# Antibody replacements against a DUF3572 family protein

The target, a DUF3572 family protein from Rhodospirillales: MKQEQAETLALQALSFLVEDEDRLDRFLALSGLDQNDLRDRIADPAFLGGVLDHILGHEPDLLDFAAAADIDPTVVLRARATLPGVNPDW

The starting antibody Fv: VH: QVQLVQSGAEVKKPGASVKVSCKASGYTFTDSSINWVRQAPRQGLEWMGMIGGNSGTTRYAQKFKDRVTMTRDTSTSTVYMELSSLRSEDTAVYYCARNLGGRYLAPLDYWGQGTLVTVSS VL: DIVMTQTPLSLSVTPGQPASISCRSSESLNPLLDWLNLYWYLHKPGQPPQLLIYLASNRFSGVPDRFSGSGSGTDFTLKISRVEAEDVGVYYCMQGLKGLLTFGGGTKVEIK

A model of the two together, with the target as the first chain:
Amino acid sequence: MKQEQAETLALQALSFLVEDEDRLDRFLALSGLDQNDLRDRIADPAFLGGVLDHILGHEPDLLDFAAAADIDPTVVLRARATLPGVNPDW
Amino acid sequence: QVQLVQSGAEVKKPGASVKVSCKASGYTFTDSSINWVRQAPRQGLEWMGMIGGNSGTTRYAQKFKDRVTMTRDTSTSTVYMELSSLRSEDTAVYYCARNLGGRYLAPLDYWGQGTLVTVSS
Amino acid sequence: DIVMTQTPLSLSVTPGQPASISCRSSESLNPLLDWLNLYWYLHKPGQPPQLLIYLASNRFSGVPDRFSGSGSGTDFTLKISRVEAEDVGVYYCMQGLKGLLTFGGGTKVEIK
Repeated sequence: MKQEQAETLALQALSFLVEDEDRLDRFLALSGLDQNDLRDRIADPAFLGGVLDHILGHEPDLLDFAAAADIDPTVVLRARATLPGVNPDW
Repeated sequence: QVQLVQSGAEVKKPGASVKVSCKASGYTFTDSSINWVRQAPRQGLEWMGMIGGNSGTTRYAQKFKDRVTMTRDTSTSTVYMELSSLRSEDTAVYYCARNLGGRYLAPLDYWGQGTLVTVSS
Repeated sequence: DIVMTQTPLSLSVTPGQPASISCRSSESLNPLLDWLNLYWYLHKPGQPPQLLIYLASNRFSGVPDRFSGSGSGTDFTLKISRVEAEDVGVYYCMQGLKGLLTFGGGTKVEIK
């Protein structure tokens, strides 16, 4: 998977989070970000990796996102591996 | 290299159907969706619908939902768009275009060469 | 359906001069991040459409930096800082909210 494809998938995941207030609130709270910061952050591949980390850390969100995006959930793992800023899983 | 190659031009009579193919290469077909966009003479671009490469799930524009059927064949990495009950207004160039994912963000990053469909009596 | 209205319908531009194209949506394209759903395409004569701008302001790979996009809410703009002969064609905005795509009516850009 090319980095451009992984970045696009991460942006789709961000769109998924934004469409639901509870998901967005949880993402912002856990990431420590203000929603006004998001537009400036989307150019940073490390931030985009963090969006995928958030999705990967919440199995119900991962499955819902993958179904809505019409992709196998493992595609999200492949996309994450392409982007910088890997965080340890817990 | 990502490529979308479409089937050749078609001439049809009103009331007939047309089936246009779009063969994808240079990427994992099941990671993406294929969208169909047409342009009638002297008109703008008009989205018709999409089909997911993974599940084959379709989403159609309301205008076309009763006449369009999209299918895919994962073994040949090919999408088909069939438009039935053709009218002269359906004369257009039909494009296939790729995006990653279905419902979210729709950058149509790679486009096929277009297929002219002419509907005349 | 969301209606995308482009203005002007056509532009005739002296080479090297700027151009500006407006796109307005009939409703907000997302509750918070409306710009995530706005795209620009160029349809050159004899070629398929090509992606120029995604997410209202991000240039696609290989797109020159004389192209810039901006806007939020319902109002979006594409600017060409210095129009060149290769920029001739019809420009379309597109919205992608919930995967239901709608194009604007197009803006034809010509060199005079």

The site is mostly helical, with a loop at Asp70, Ile71 and Asp72. Antibody residues are marked HC (heavy chain) or LC (light chain) and numbered sequentially along each chain; unmarked residue numbers belong to the target.

Every structure and outcome here comes from computation, not measurement. Each trial alters the baseline, the best design so far.

## Trial 1

HC Asn54, in CDR-H2, rests against Asp70 and Ile71. What does tyrosine in its place do?

Predicted affinity increases, and the replacement joins the baseline. Tyrosine keeps both contacts, reaches Asp72 and adds a backbone hydrogen bond to Asp70, although HC Leu100 leaves Gln5. The broad ring probably covers this loop better.

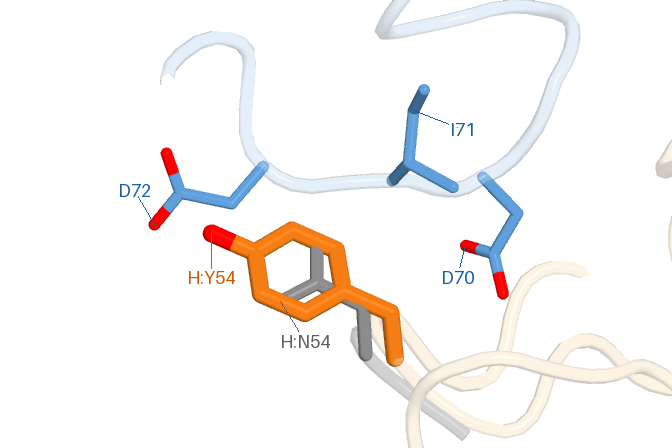
Tyrosine (orange) in place of HC Asn54 (gray), with target Asp70, Ile71 and Asp72 (blue). Throughout, dashed lines are the polar contacts of just the one model drawn; the text goes by what most predictions agree on, which may be fewer bonds.

## Trial 2

What follows from serine in place of HC Thr57, which grazes Asp70, and valine in place of LC Leu33, which contacts Val18 and Leu38?

Predicted affinity holds steady, so the baseline stands. Serine still grazes Asp70, while the shorter valine reaches only Val18. The Leu38 contact seems dispensable.

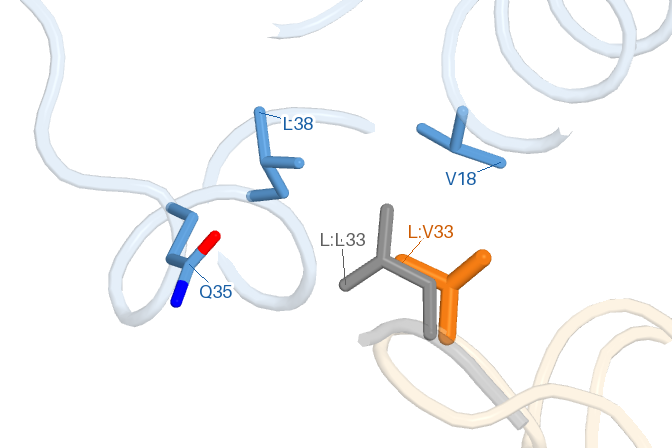
Valine in place of LC Leu33, with target Val18, Gln35 and Leu38.

## Trial 3

LC Asn58, in CDR-L2, has no lasting target contact. How does tyrosine in its place fare?

Little changes in predicted affinity, and asparagine stays. The ring meets Ile42 and Ala43, but HC Arg103 loses Ala68, perhaps offsetting that gain.

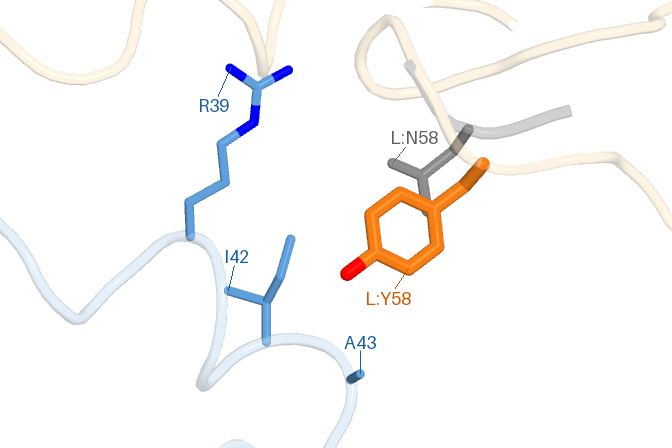
Tyrosine in place of LC Asn58, with target Arg39, Ile42 and Ala43.

## Trial 4

What happens with aspartate in place of HC Tyr54, which covers Asp70 through Asp72?

Predicted affinity decreases. Aspartate only brushes Asp72, and HC positions 53, 54 and 55 lose their backbone hydrogen bonds to Asp70. A short, negative side chain probably suits this acidic loop poorly.

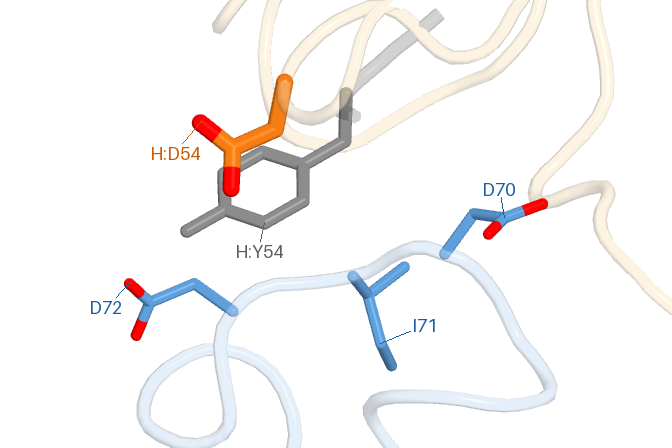
Aspartate in place of HC Tyr54, with target Asp70, Ile71 and Asp72.

## Trial 5

HC Tyr104, in CDR-H3, nestles among Gln12, Ser15, Phe16, Glu19, Phe65, Ala68 and Ala69. What about valine in its place, with arginine in place of the loop-covering HC Tyr54?

Predicted affinity decreases sharply. No reliable binding arrangement emerges, so the new contacts are unknown. Lost aromatic packing is a plausible cause, at either position or both.

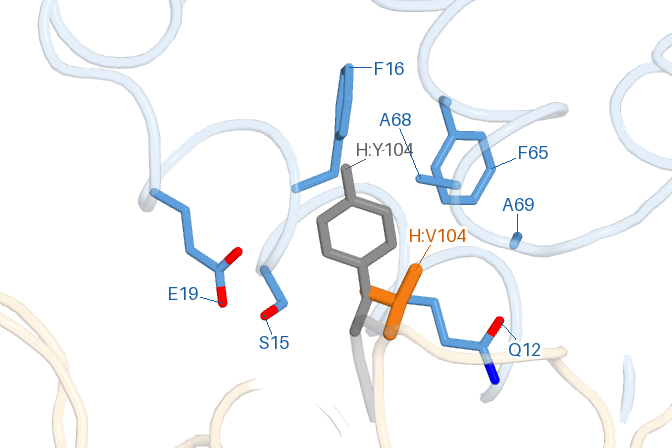
Valine in place of HC Tyr104, with target Gln12, Phe16, Glu19 and Phe65.

## Trial 6

How does glutamine fare in place of HC Tyr54, against Asp70, Ile71 and Asp72?

Predicted affinity decreases. Glutamine keeps the backbone hydrogen bond and packing at Asp70 but misses Ile71 and Asp72, suggesting that the ring's wider coverage matters.

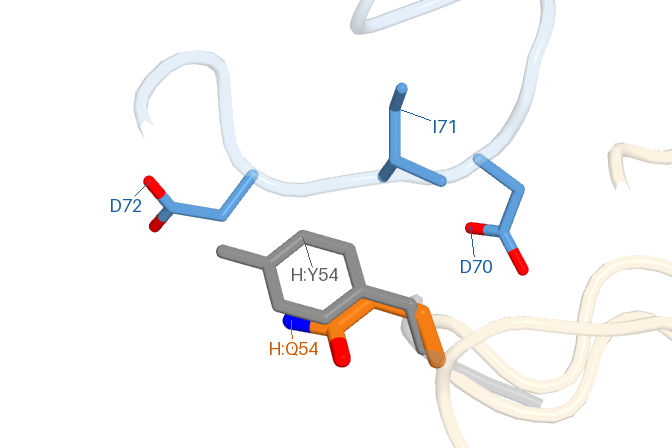
Glutamine in place of HC Tyr54, with target Asp70, Ile71 and Asp72.

## Trial 7

HC Gly102, in CDR-H3, hydrogen-bonds to Ala69, backbone to backbone. What does tryptophan in its place do?

It decreases predicted affinity. Tryptophan merely skims Ala69, the bond disappears, and HC Tyr104 also loses Ala69. Bulk likely prevents the loop's close approach.

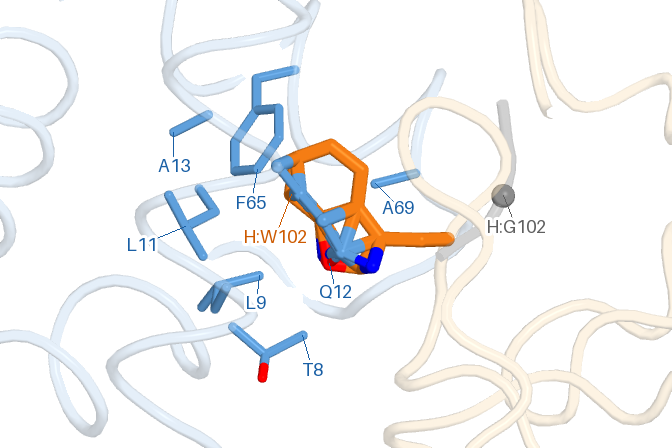
Tryptophan in place of HC Gly102, with target Gln12, Phe65 and Ala69.

## Trial 8

LC Leu33, in CDR-L1, lies against Val18 and Leu38. What comes of tyrosine in its place?

Predicted affinity increases, giving a new baseline. Tyrosine retains both contacts, adds Leu24 and hydrogen-bonds to the Gln35 backbone. A hydroxyl-tipped ring may suit this nonpolar patch and its polar edge.

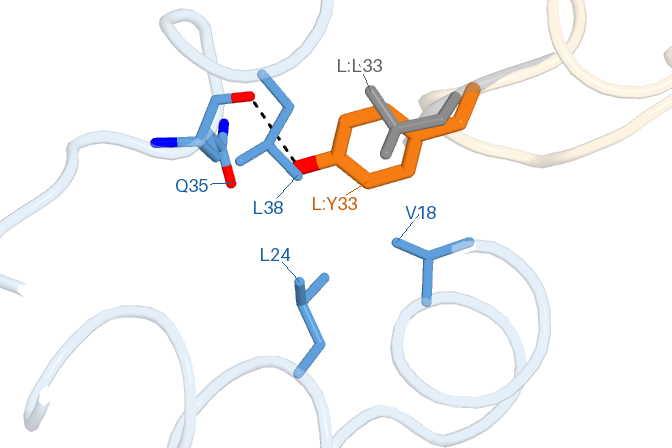
Tyrosine in place of LC Leu33, with target Val18, Leu24, Gln35 and Leu38.

## Trial 9

What about tyrosine in place of LC Phe60, a CDR-L2 residue without consistent target contact?

Predicted affinity is about the same, and phenylalanine remains. Tyrosine just brushes Glu4, apparently too lightly to matter.

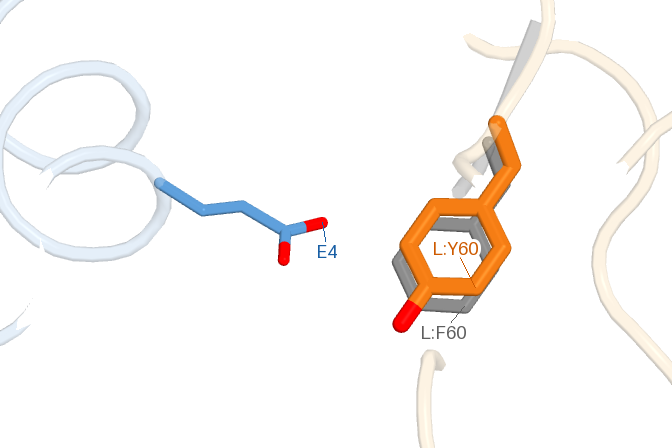
Tyrosine in place of LC Phe60, with target Glu4.

## Trial 10

LC Tyr33 touches Val18, Leu24 and Leu38 and bonds to the Gln35 backbone. How does serine in its place fare?

Predicted affinity hardly moves, and the baseline keeps tyrosine. Serine only grazes Val18 and Glu19, LC Trp35 loses Leu38, and LC Leu32 picks up Val18. That neighbor may compensate, but the contacts do not fully explain why serine matches tyrosine when leucine falls short.

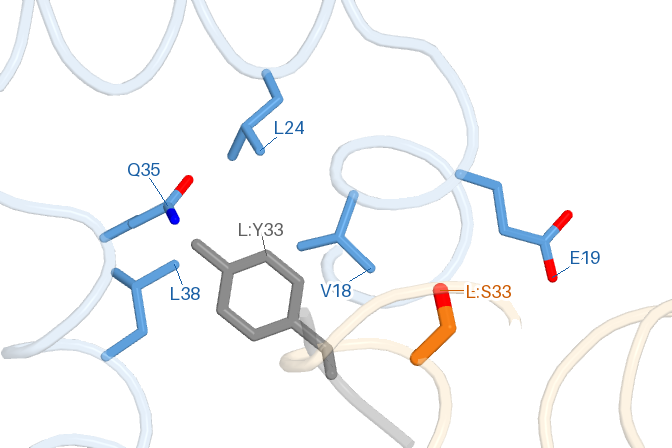
Serine in place of LC Tyr33, with target Val18, Glu19, Leu24, Gln35 and Leu38.

## Trial 11

HC Leu100, in CDR-H3, leans on Gln5 and Thr8. What does serine in its place do?

Predicted affinity decreases. Serine has a backbone hydrogen bond to Gln12 but lacks that packing. The salt bridge from HC Asp31 to Arg78 and the bond from HC Gly102 to Ala69 also vanish, so leucine may help seat its neighbors.

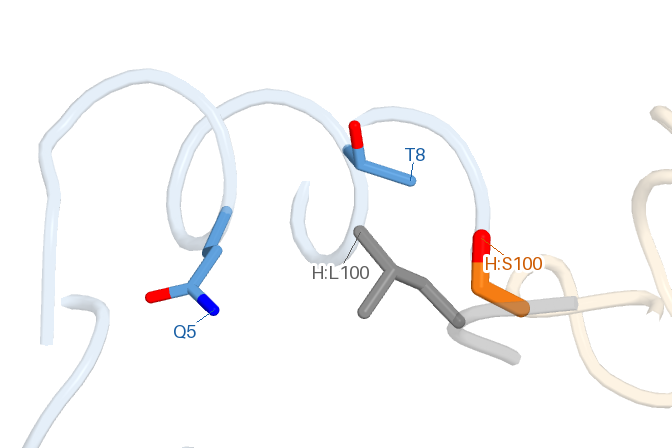
Serine in place of HC Leu100, with target Gln5 and Thr8.

## Trial 12

What happens with serine in place of LC Leu32, which sits against Gln35?

The result is a decrease in predicted affinity. Serine finds no stable contact, LC Tyr33 loses its Gln35 bond, LC Trp35 leaves Leu38, and HC Gly53 loses its Asp70 bond. Leucine plausibly braces CDR-L1.

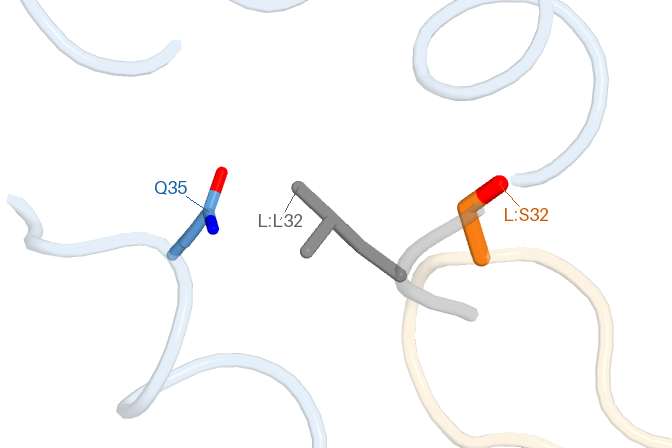
Serine in place of LC Leu32, with target Gln35.

## Trial 13

What follows from methionine in place of HC Asp31 and glutamine in place of HC Arg103, residues that form salt bridges with Arg78 and Glu19, respectively?

Together they decrease predicted affinity. Methionine contacts Met1 and Val75, glutamine contacts Ala68, and both bridges are gone. Packing seems a poor substitute for charge pairing, though the replacements' separate effects are unknown.

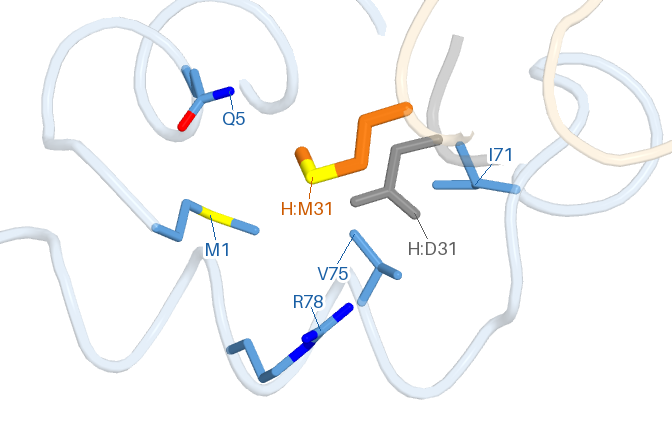
Methionine in place of HC Asp31, with target Met1, Val75 and Arg78.

## Trial 14

HC Ser55 hydrogen-bonds to Asp70 through backbone and side chain, while HC Arg103 pairs with Glu19. What about aspartate in place of the serine and glycine in place of the arginine?

Predicted affinity decreases greatly. Aspartate puts a negative charge beside Asp70, CDR-H2 loses its hydrogen bonds there, and glycine only skims Ala69. Repulsion and the missing salt bridge may both contribute.

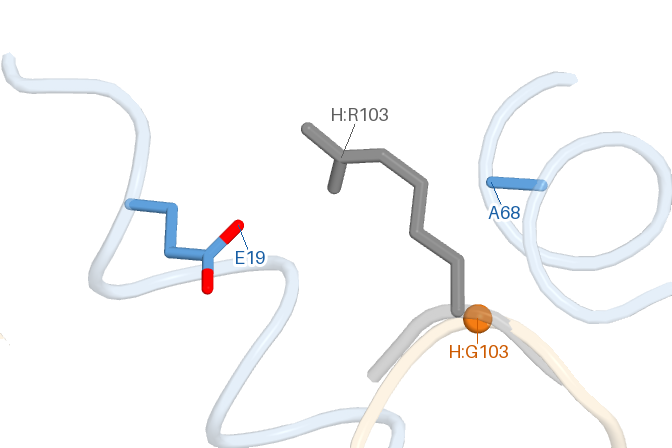
Glycine in place of HC Arg103, with target Glu19 and Ala68.

## Trial 15

HC Tyr104 fills the patch around Phe16 and Phe65, its backbone bonded to Ser15. What comes of tryptophan in its place, with lysine in place of LC Ser61, which grazes Glu4?

Predicted affinity decreases. Tryptophan keeps the packing partners and bonds to Glu19, while lysine forms a salt bridge with Glu4. However, the Ser15 bond is lost, as are those from HC Gly53, HC Gly102 and LC Tyr33. The pair may shift the overall fit.

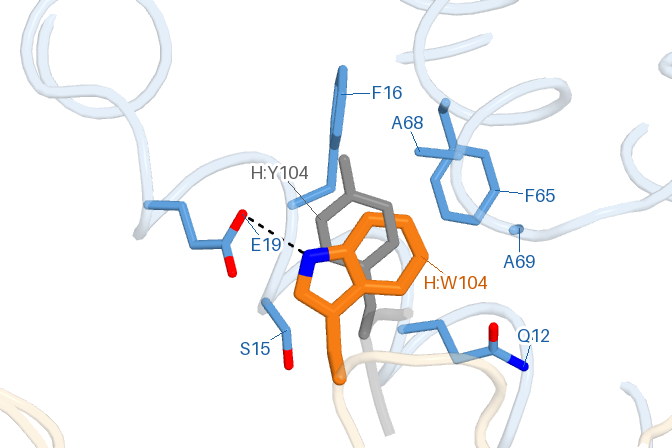
Tryptophan in place of HC Tyr104, with target Ser15, Phe16, Glu19 and Phe65.

## Trial 16

What happens with glutamate in place of HC Asp31, the CDR-H1 partner of Arg78, and tryptophan in place of LC Phe60, which has no regular contact?

Predicted affinity increases, and both enter the baseline. Glutamate preserves the salt bridge and reaches Val75, while tryptophan lightly touches Thr8. The longer acid may fit better, but neither replacement is tested alone.

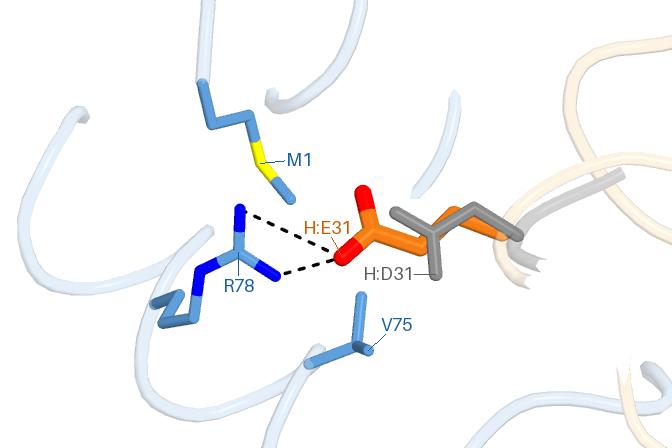
Glutamate in place of HC Asp31, with target Met1, Val75 and Arg78.

## Trial 17

The backbone of HC Gly102 now bonds to Gln12, and HC Leu105 contacts Leu11 and Gln12. How do glutamine in place of the glycine and tryptophan in place of the leucine fare?

A large decrease in predicted affinity follows. Those contacts persist and tryptophan adds Thr8, but HC Tyr104 loses its Ser15 bond. Crowding is possible, though the contacts do not explain so large a change.

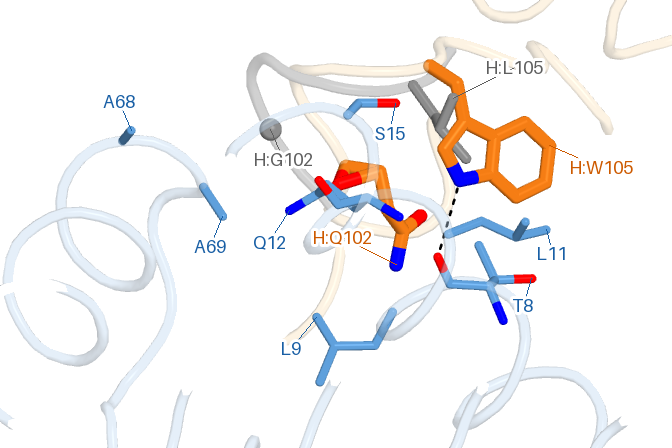
Tryptophan in place of HC Leu105 and glutamine in place of HC Gly102, with target Thr8, Leu11, Gln12 and Ser15.

## Trial 18

What about leucine in place of HC Pro107, which skims Thr8, and arginine in place of LC Asn58, which now brushes Ile42?

Predicted affinity stays level, so neither is kept. Leucine still skims Thr8, and arginine hydrogen-bonds to the Ile42 backbone. Meanwhile HC Glu31 loses Val75 and HC Gly102 its Gln12 bond, perhaps canceling any benefit.

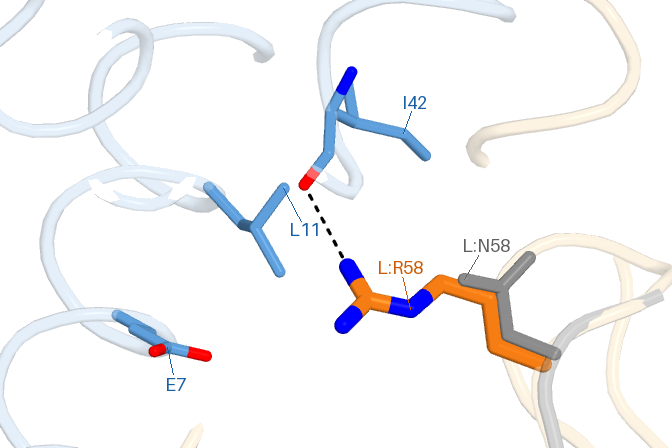
Arginine in place of LC Asn58, with target Glu7, Leu11 and Ile42.

## What this target wants

The best design comes from trial 16: VH: QVQLVQSGAEVKKPGASVKVSCKASGYTFTESSINWVRQAPRQGLEWMGMIGGYSGTTRYAQKFKDRVTMTRDTSTSTVYMELSSLRSEDTAVYYCARNLGGRYLAPLDYWGQGTLVTVSS VL: DIVMTQTPLSLSVTPGQPASISCRSSESLNPLYDWLNLYWYLHKPGQPPQLLIYLASNRWSGVPDRFSGSGSGTDFTLKISRVEAEDVGVYYCMQGLKGLLTFGGGTKVEIK

It carries HC Glu31, HC Tyr54, LC Tyr33 and LC Trp60. Predicted affinity increases greatly over the start, and confidence in the modeled interface is moderate.

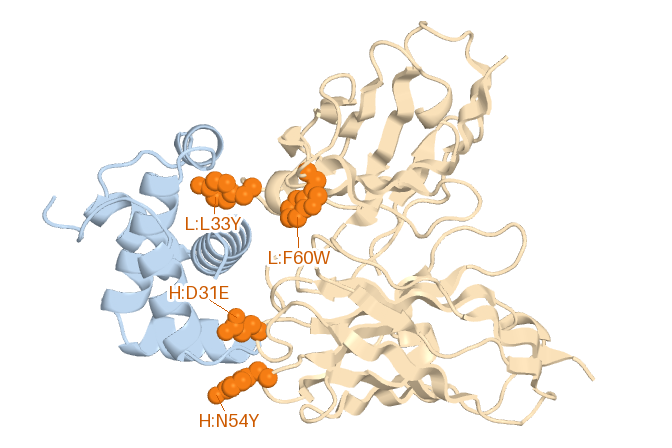
The final complex, with the target pale blue, the binder pale orange and side chains that differ from the start as orange spheres.

At the target's acidic loop, the predictions favor a broad ring at HC Tyr54 and a small hydrogen-bond donor at HC Ser55. Against the helices, they favor keeping tiny HC Gly102, aromatic HC Tyr104, and nonpolar HC Leu100, HC Leu105 and LC Leu32. HC Glu31 and HC Arg103 supply charges opposite to Arg78 and Glu19. The evidence for HC positions 31, 55 and 103 to 105, and for LC Trp60, comes only from paired replacements. LC position 33 is more forgiving: tyrosine beats leucine, yet serine does about as well as tyrosine.

The predictions argue against acids beside Asp70, extra bulk in the middle of CDR-H3, and new contacts that come at the expense of existing backbone hydrogen bonds.